Interviewer: The target is the thiamine biosynthesis protein ThiS from Cytophagales.

Target sequence: MTVFVNDTPHEAPGPAPTLAAALSPLHLDGQRGIAVAVNDTVVPRPDWPTHTLQRQDRILIIRATQGG

Starting antibody Fv, with each chain numbered sequentially: VH: QVQLQESGPGLVKPSQTLSLTCSFSGFSLSDPYVGVGWIRQPSGKGLEWLAHIRSSGYTAYNPSLKSRLTISKDTSKNQVSLKITSVTAADTAVYFCAREDFLLDALDSWGQGTLVTVSS VL: DIQMTQSTSSLSASVGDRVTITCRASQSINNNLNWYQQKPGKAVKLLIYWASSLHSGVPSRFSGSGSGTDYTLTISSLQQEDFATYFCQQYYGGPLTFGQGTKLEIK

Designer: Every structure and binding outcome here comes from computation rather than experiment.

Interviewer: The first step pairs VL Tyr91 to Thr with VL Tyr92 to His. Tyr91 rests on target Pro46, while Tyr92 grazes target Arg45 and Pro46. Could the pair boost predicted binding?

Designer: No, predicted binding falls sharply. No reliable bound arrangement emerges. Losing the ring against Pro46 may matter, but the two substitutions can't be separated. The starting design remains the template, the design each step builds on.

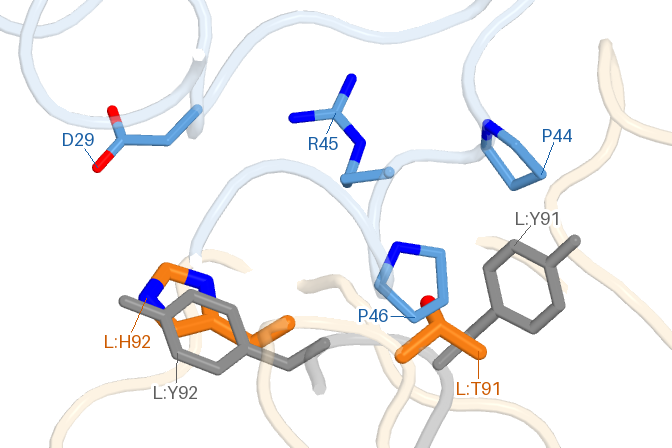
VL Tyr91 to Thr and Tyr92 to His near target Arg45 and Pro46, with old side chains gray, new ones orange and target residues blue. Here and below, any dashes link polar atoms that lie close in one sampled model; the text counts only contacts that most of the models share.

Interviewer: VL Gly93 just brushes target Pro46. Is Gly93 to Met worth synthesizing?

Designer: Yes, likely worth it, as predicted binding improves. Methionine reaches target Pro49, probably adding nonpolar contact where glycine has no side chain to offer. VH Arg54 also trades its hydrogen bond to the target's Val42 backbone for contact with Val43. This becomes the template.

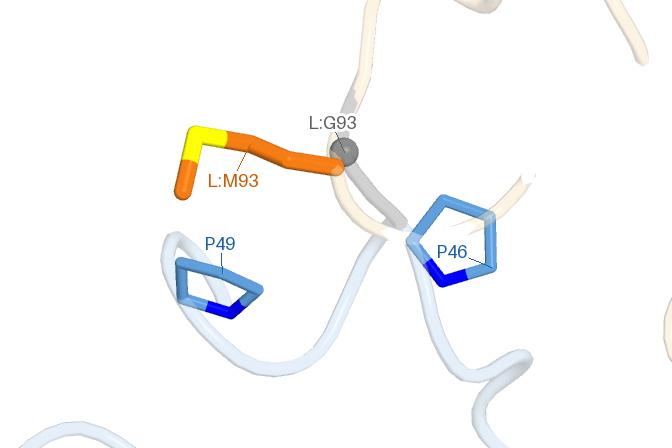
VL Gly93 to Met, with target Pro46 and Pro49.

Interviewer: VL Trp50 lies against target Gly30, Gln31, Arg32 and Arg45. Should I expect Trp50 to Ile to boost binding?

Designer: No, expect little change. Isoleucine keeps Gly30 and Arg32. Meanwhile, VH Leu103 gains contact and a backbone hydrogen bond with target Gly33, and VL Asn30 settles against target Asp29, which may offset the lost ring. The template keeps tryptophan.

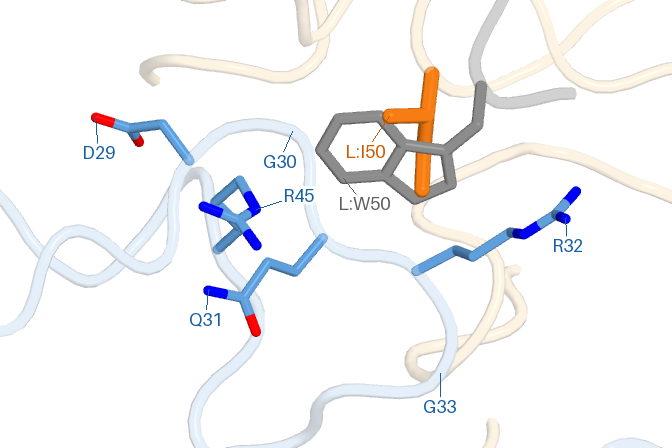
VL Trp50 to Ile, with target Asp29 through Gly33 and Arg45.

Interviewer: VL Asn32 hardly reaches target Arg45, and VL Tyr91 sits on target Pro46. Could Asn32 to Pro with Tyr91 to Ile strengthen modelled binding?

Designer: No, together they are predicted to weaken it, so neither is kept. Proline meets Arg45, isoleucine still touches Pro46, and VH Arg54 regains its hydrogen bond to target Val42. These contacts don't explain the decline, and either substitution could be responsible.

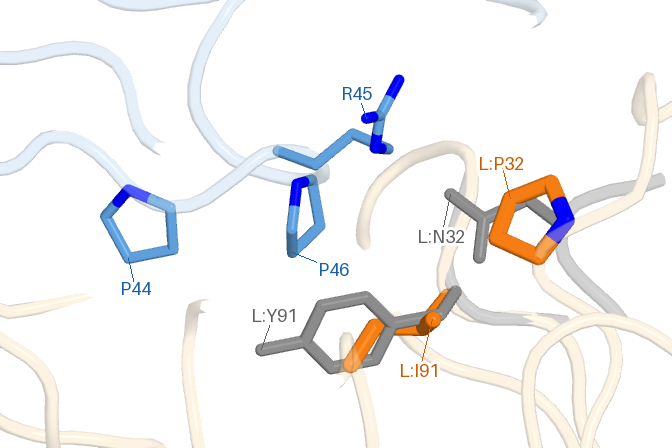
VL Asn32 to Pro and Tyr91 to Ile, with target Pro44, Arg45 and Pro46.

Interviewer: VH Tyr58 leans on target Thr41. Is the Tyr58 to Trp variant worth making?

Designer: Probably not; predicted binding looks unchanged. The larger ring touches target His51 instead, apparently exchanging one contact for another of similar value. The template stays.

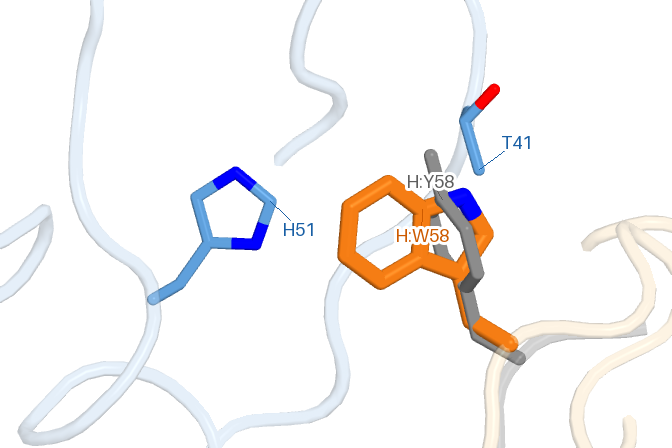
VH Tyr58 to Trp, with target Thr41 and His51.

Interviewer: Back to VL Trp50, against target Gly30, Gln31, Arg32 and Arg45. Should I expect a boost from Trp50 to Asn?

Designer: No, expect a decline. Asparagine retains only Arg32, and new contacts from VL Asn32 and Tyr91 to target Arg45 don't appear to compensate. Since isoleucine is tolerated, this position probably needs nonpolar bulk against the target loop more than a ring specifically. Tryptophan stays.

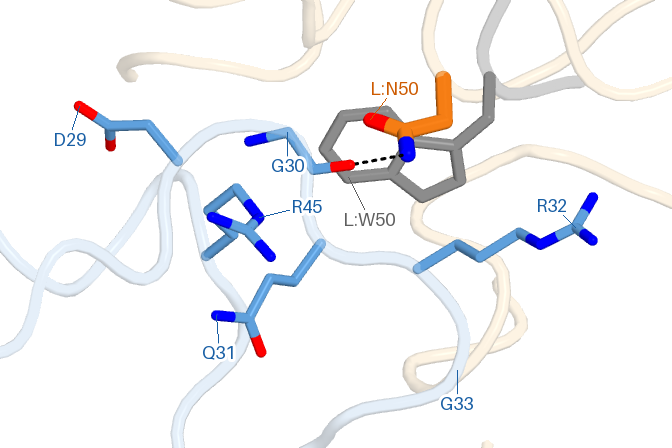
VL Trp50 to Asn, with target Asp29 through Gly33 and Arg45.

Interviewer: Could VL Tyr91 to Val alone, replacing the ring on target Pro46, raise predicted affinity?

Designer: No, it is expected to lower it greatly, and the template is unchanged. The complex can't be modelled with confidence, so there are no new contacts to read. A short, branched side chain may be unable to fill the space tyrosine occupies.

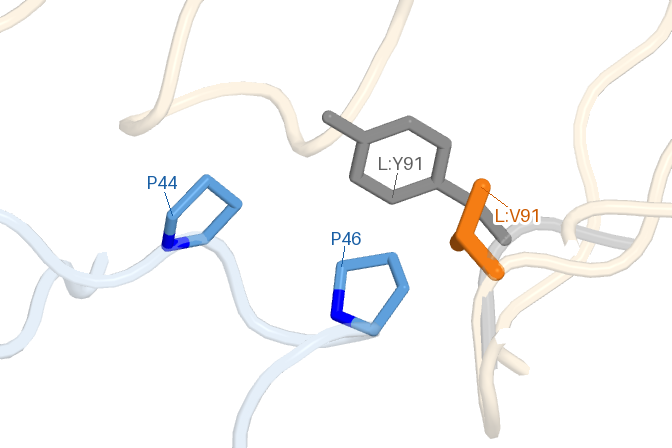
VL Tyr91 to Val, with target Pro44 and Pro46.

Interviewer: This step combines VH Ala60 to Glu with VL Met93 to Ser. The alanine skims target Asp47, and the methionine contacts target Pro49. Is it worth synthesizing?

Designer: No, it is predicted to bind far worse, and neither change carries forward. There is no dependable model of the complex. Glutamate might repel Asp47, and serine might give up Pro49. The starting design docks with only glycine at VL 93, which casts suspicion on the glutamate, but nothing isolates it.

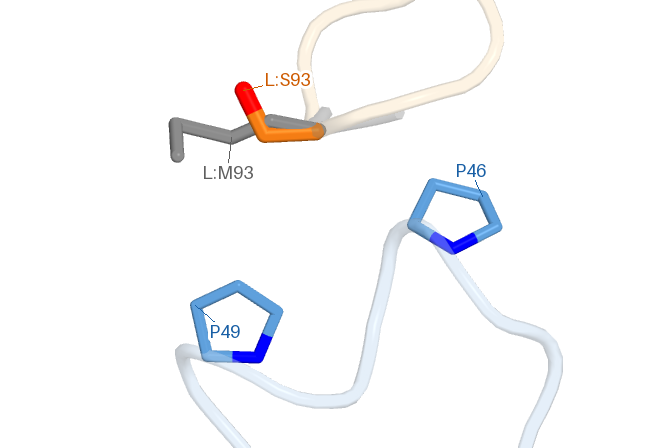
VL Met93 to Ser, with the variant laid onto the earlier design's pose beside target Pro46 and Pro49.

Interviewer: VH Leu103 contacts target Ile34, Ala35 and Ala64. Should I expect Leu103 to Val to help?

Designer: No, expect about the same binding. Valine leaves those residues and meets target Gly33 instead, which suggests that leucine's contacts there contribute only modestly. The template keeps leucine.

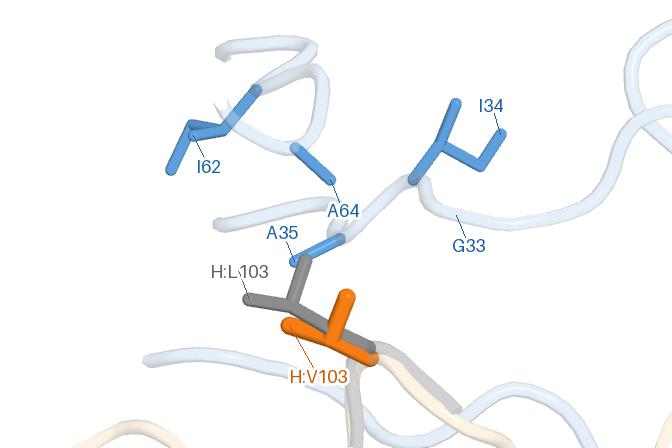
VH Leu103 to Val, with target Gly33, Ile34, Ala35 and Ala64.

Interviewer: Could VL Tyr91 to Met improve on the tyrosine's hold on target Pro46?

Designer: No, computed binding weakens, though less than with valine. Methionine still touches Pro46, and VH Arg54 recovers its hydrogen bond to target Val42. A long, flexible chain may partly replace the tyrosine, but a flat aromatic face tends to suit a proline ring better. Tyrosine stays.

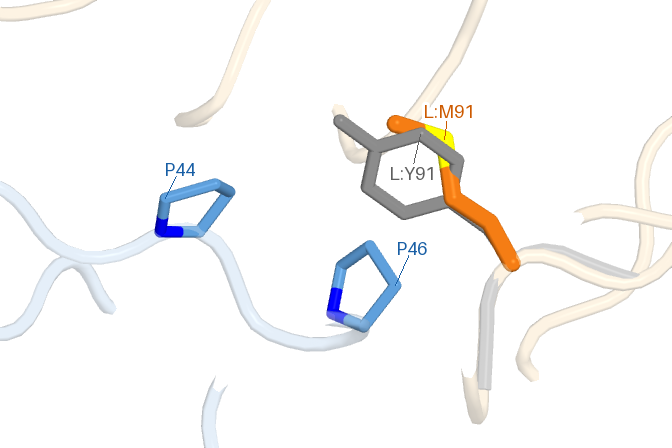
VL Tyr91 to Met, with target Pro44 and Pro46.

Interviewer: VL Asn32 has only a glancing contact with target Arg45. Is Asn32 to Phe worth making?

Designer: Yes, it is predicted to bind more tightly. Phenylalanine lies against target Gly30, Arg32 and Arg45. Aromatic faces pair well with arginine side chains, which may explain the gain. Its neighbours adjust: VL Trp50 gives up target Gln31 and Arg45 for Gly33, and VH Asp105 loses some contact with Arg45. This is the new template.

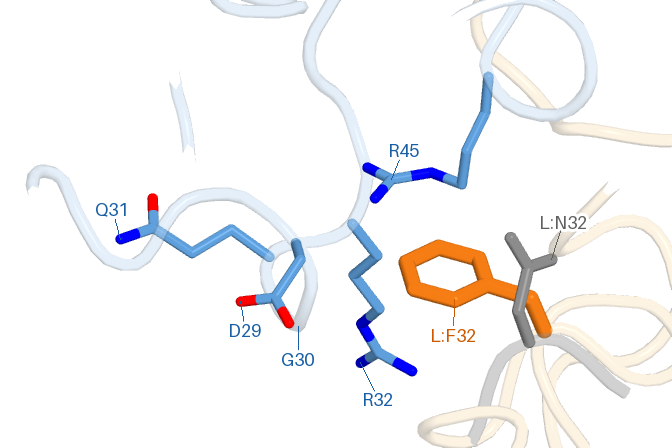
VL Asn32 to Phe, with target Gly30, Arg32 and Arg45.

Interviewer: In this template, VH Leu103 rests on target Ala35 and VL Met93 on target Pro49. Should I expect a boost from Leu103 to Phe with Met93 to Ile?

Designer: Yes, a boost is predicted. Phenylalanine spans target Ile34, Ala35, Ile62, Arg63 and Ala64, while isoleucine keeps Pro49. VH Asp105 and VL Tyr91 also close in on target Arg45. Broader coverage of the largely nonpolar strand surface is a plausible reason, although neither substitution can be credited alone. Both enter the template.

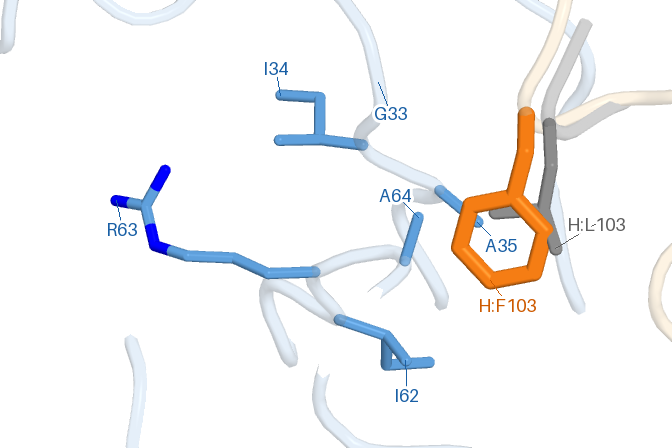
VH Leu103 to Phe, with target Ile34, Ala35, Ile62, Arg63 and Ala64.

Interviewer: VH Asp105 sits against target Arg45 and forms a salt bridge with it. Could Asp105 to Ser boost predicted binding?

Designer: No, predicted binding drops severely, and the antibody can no longer be placed reliably. Serine is shorter and uncharged, so losing the charge partner for Arg45 is the probable cause. Aspartate stays.

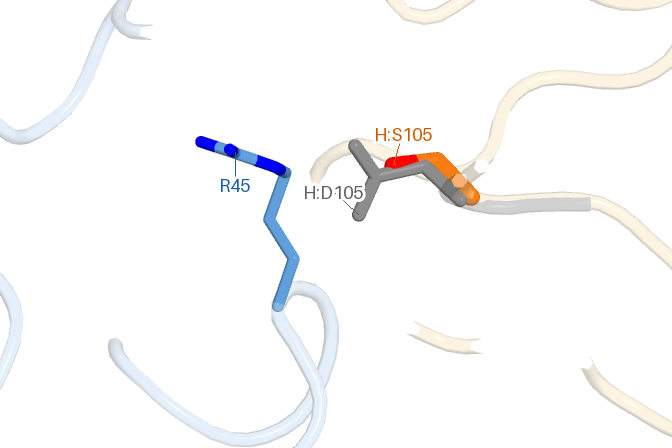
VH Asp105 to Ser, with the variant laid onto the earlier design's pose beside target Arg45.

Interviewer: VH Tyr33 covers target Ala35, Val42 and Ile62. Is Tyr33 to Phe worth synthesizing?

Designer: Probably not; modelled binding stays level. Phenylalanine covers the same nonpolar residues, suggesting that the ring does the work and the hydroxyl adds little. The template keeps tyrosine.

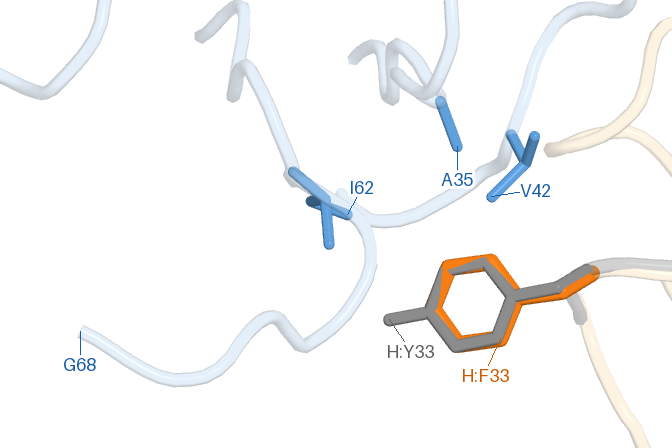
VH Tyr33 to Phe, with target Ala35, Val42 and Ile62.

Interviewer: VH Arg54 now hydrogen-bonds to the backbone of target Val42 and lies against Pro44. Should I expect Arg54 to Ser to strengthen binding?

Designer: Yes, a gain is expected. Serine itself only grazes Val42, but VH Tyr58 gains contacts with target Val43, Pro44 and Asp47. Removing the long arginine may give that ring room to settle, outweighing the lost hydrogen bond. Serine joins the template.

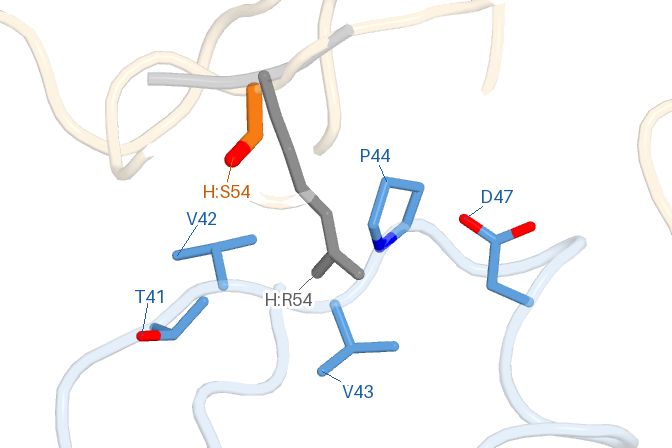
VH Arg54 to Ser, with target Val42, Val43, Pro44 and Asp47.

Interviewer: VL Leu96 rests on target Pro46. Could Leu96 to Met raise predicted affinity?

Designer: No, predicted binding stays level. Methionine keeps the contact with Pro46, so either nonpolar side chain seems adequate. Leucine stays.

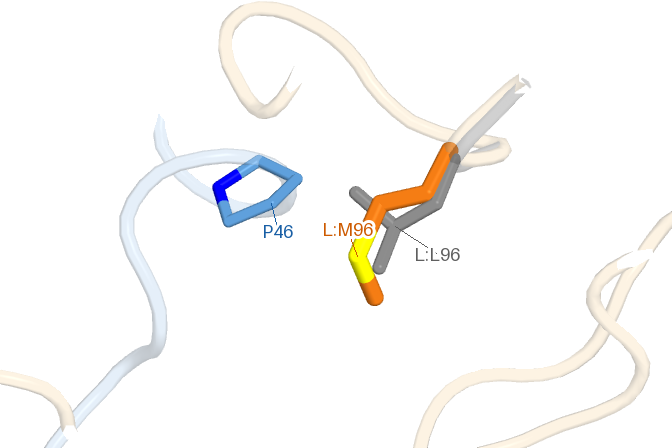
VL Leu96 to Met, with target Pro46.

Interviewer: VH Ser54 makes only light contact with target Val42. Is the Ser54 to Asp variant worth synthesizing?

Designer: No, it is predicted to bind far worse. Aspartate brushes target Thr41 and Val42, and VH Tyr58 loses its packing against target His51, which hardly accounts for so large a drop. The negative charge may be unwelcome at a site that includes target Asp40 and Asp47. The template keeps serine.

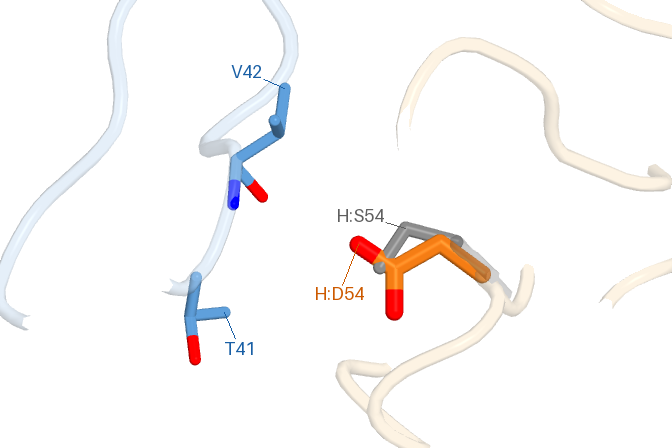
VH Ser54 to Asp, with target Thr41 and Val42.

Interviewer: Which design comes out best overall?

Designer: It carries VH Arg54 to Ser, VH Leu103 to Phe, VL Asn32 to Phe and VL Gly93 to Ile, and is predicted to bind far better than the start, with a confidently modelled interface.

Its sequence is: VH: QVQLQESGPGLVKPSQTLSLTCSFSGFSLSDPYVGVGWIRQPSGKGLEWLAHISSSGYTAYNPSLKSRLTISKDTSKNQVSLKITSVTAADTAVYFCAREDFFLDALDSWGQGTLVTVSS VL: DIQMTQSTSSLSASVGDRVTITCRASQSINNFLNWYQQKPGKAVKLLIYWASSLHSGVPSRFSGSGSGTDYTLTISSLQQEDFATYFCQQYYIGPLTFGQGTKLEIK

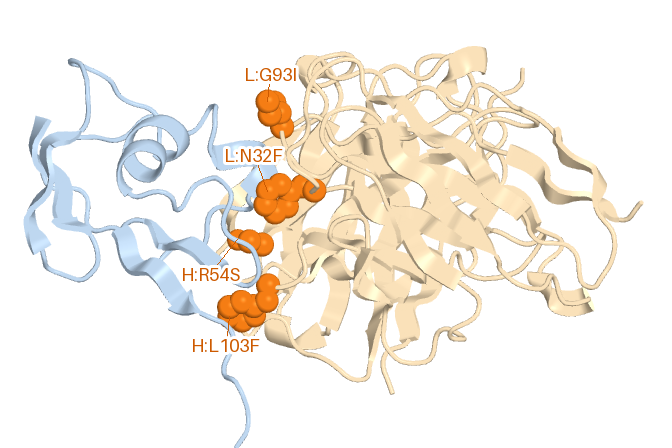
The whole final complex, with the target pale blue, the binder pale orange and side chains that differ from the start as orange spheres.

Interviewer: What does this target want from a binder?

Designer: The predictions favor a firm hold on target Arg45 and Pro46. That means a negative charge at VH 105, tyrosine at VL 91 and an aromatic ring at VL 32, alongside a backbone hydrogen bond from VL Gly94 to Pro46. Around them, they favor nonpolar side chains at VL 96 against target Pro46, at VL 93 against target Pro49, and at VL 50 against the target's Arg32 loop.

On the surface around target Ala35, Val42 and Ile62, the best model places rings at VH 33, 102 and 103, although 102 is never varied and the gain at 103 comes with a second substitution. VH 54 appears to do best small and uncharged, leaving room for VH Tyr58. The predictions argue against removing the salt bridge to target Arg45, replacing the ring at VL 91, putting a small polar residue at VL 50, or adding an acid at VH 54 and possibly VH 60.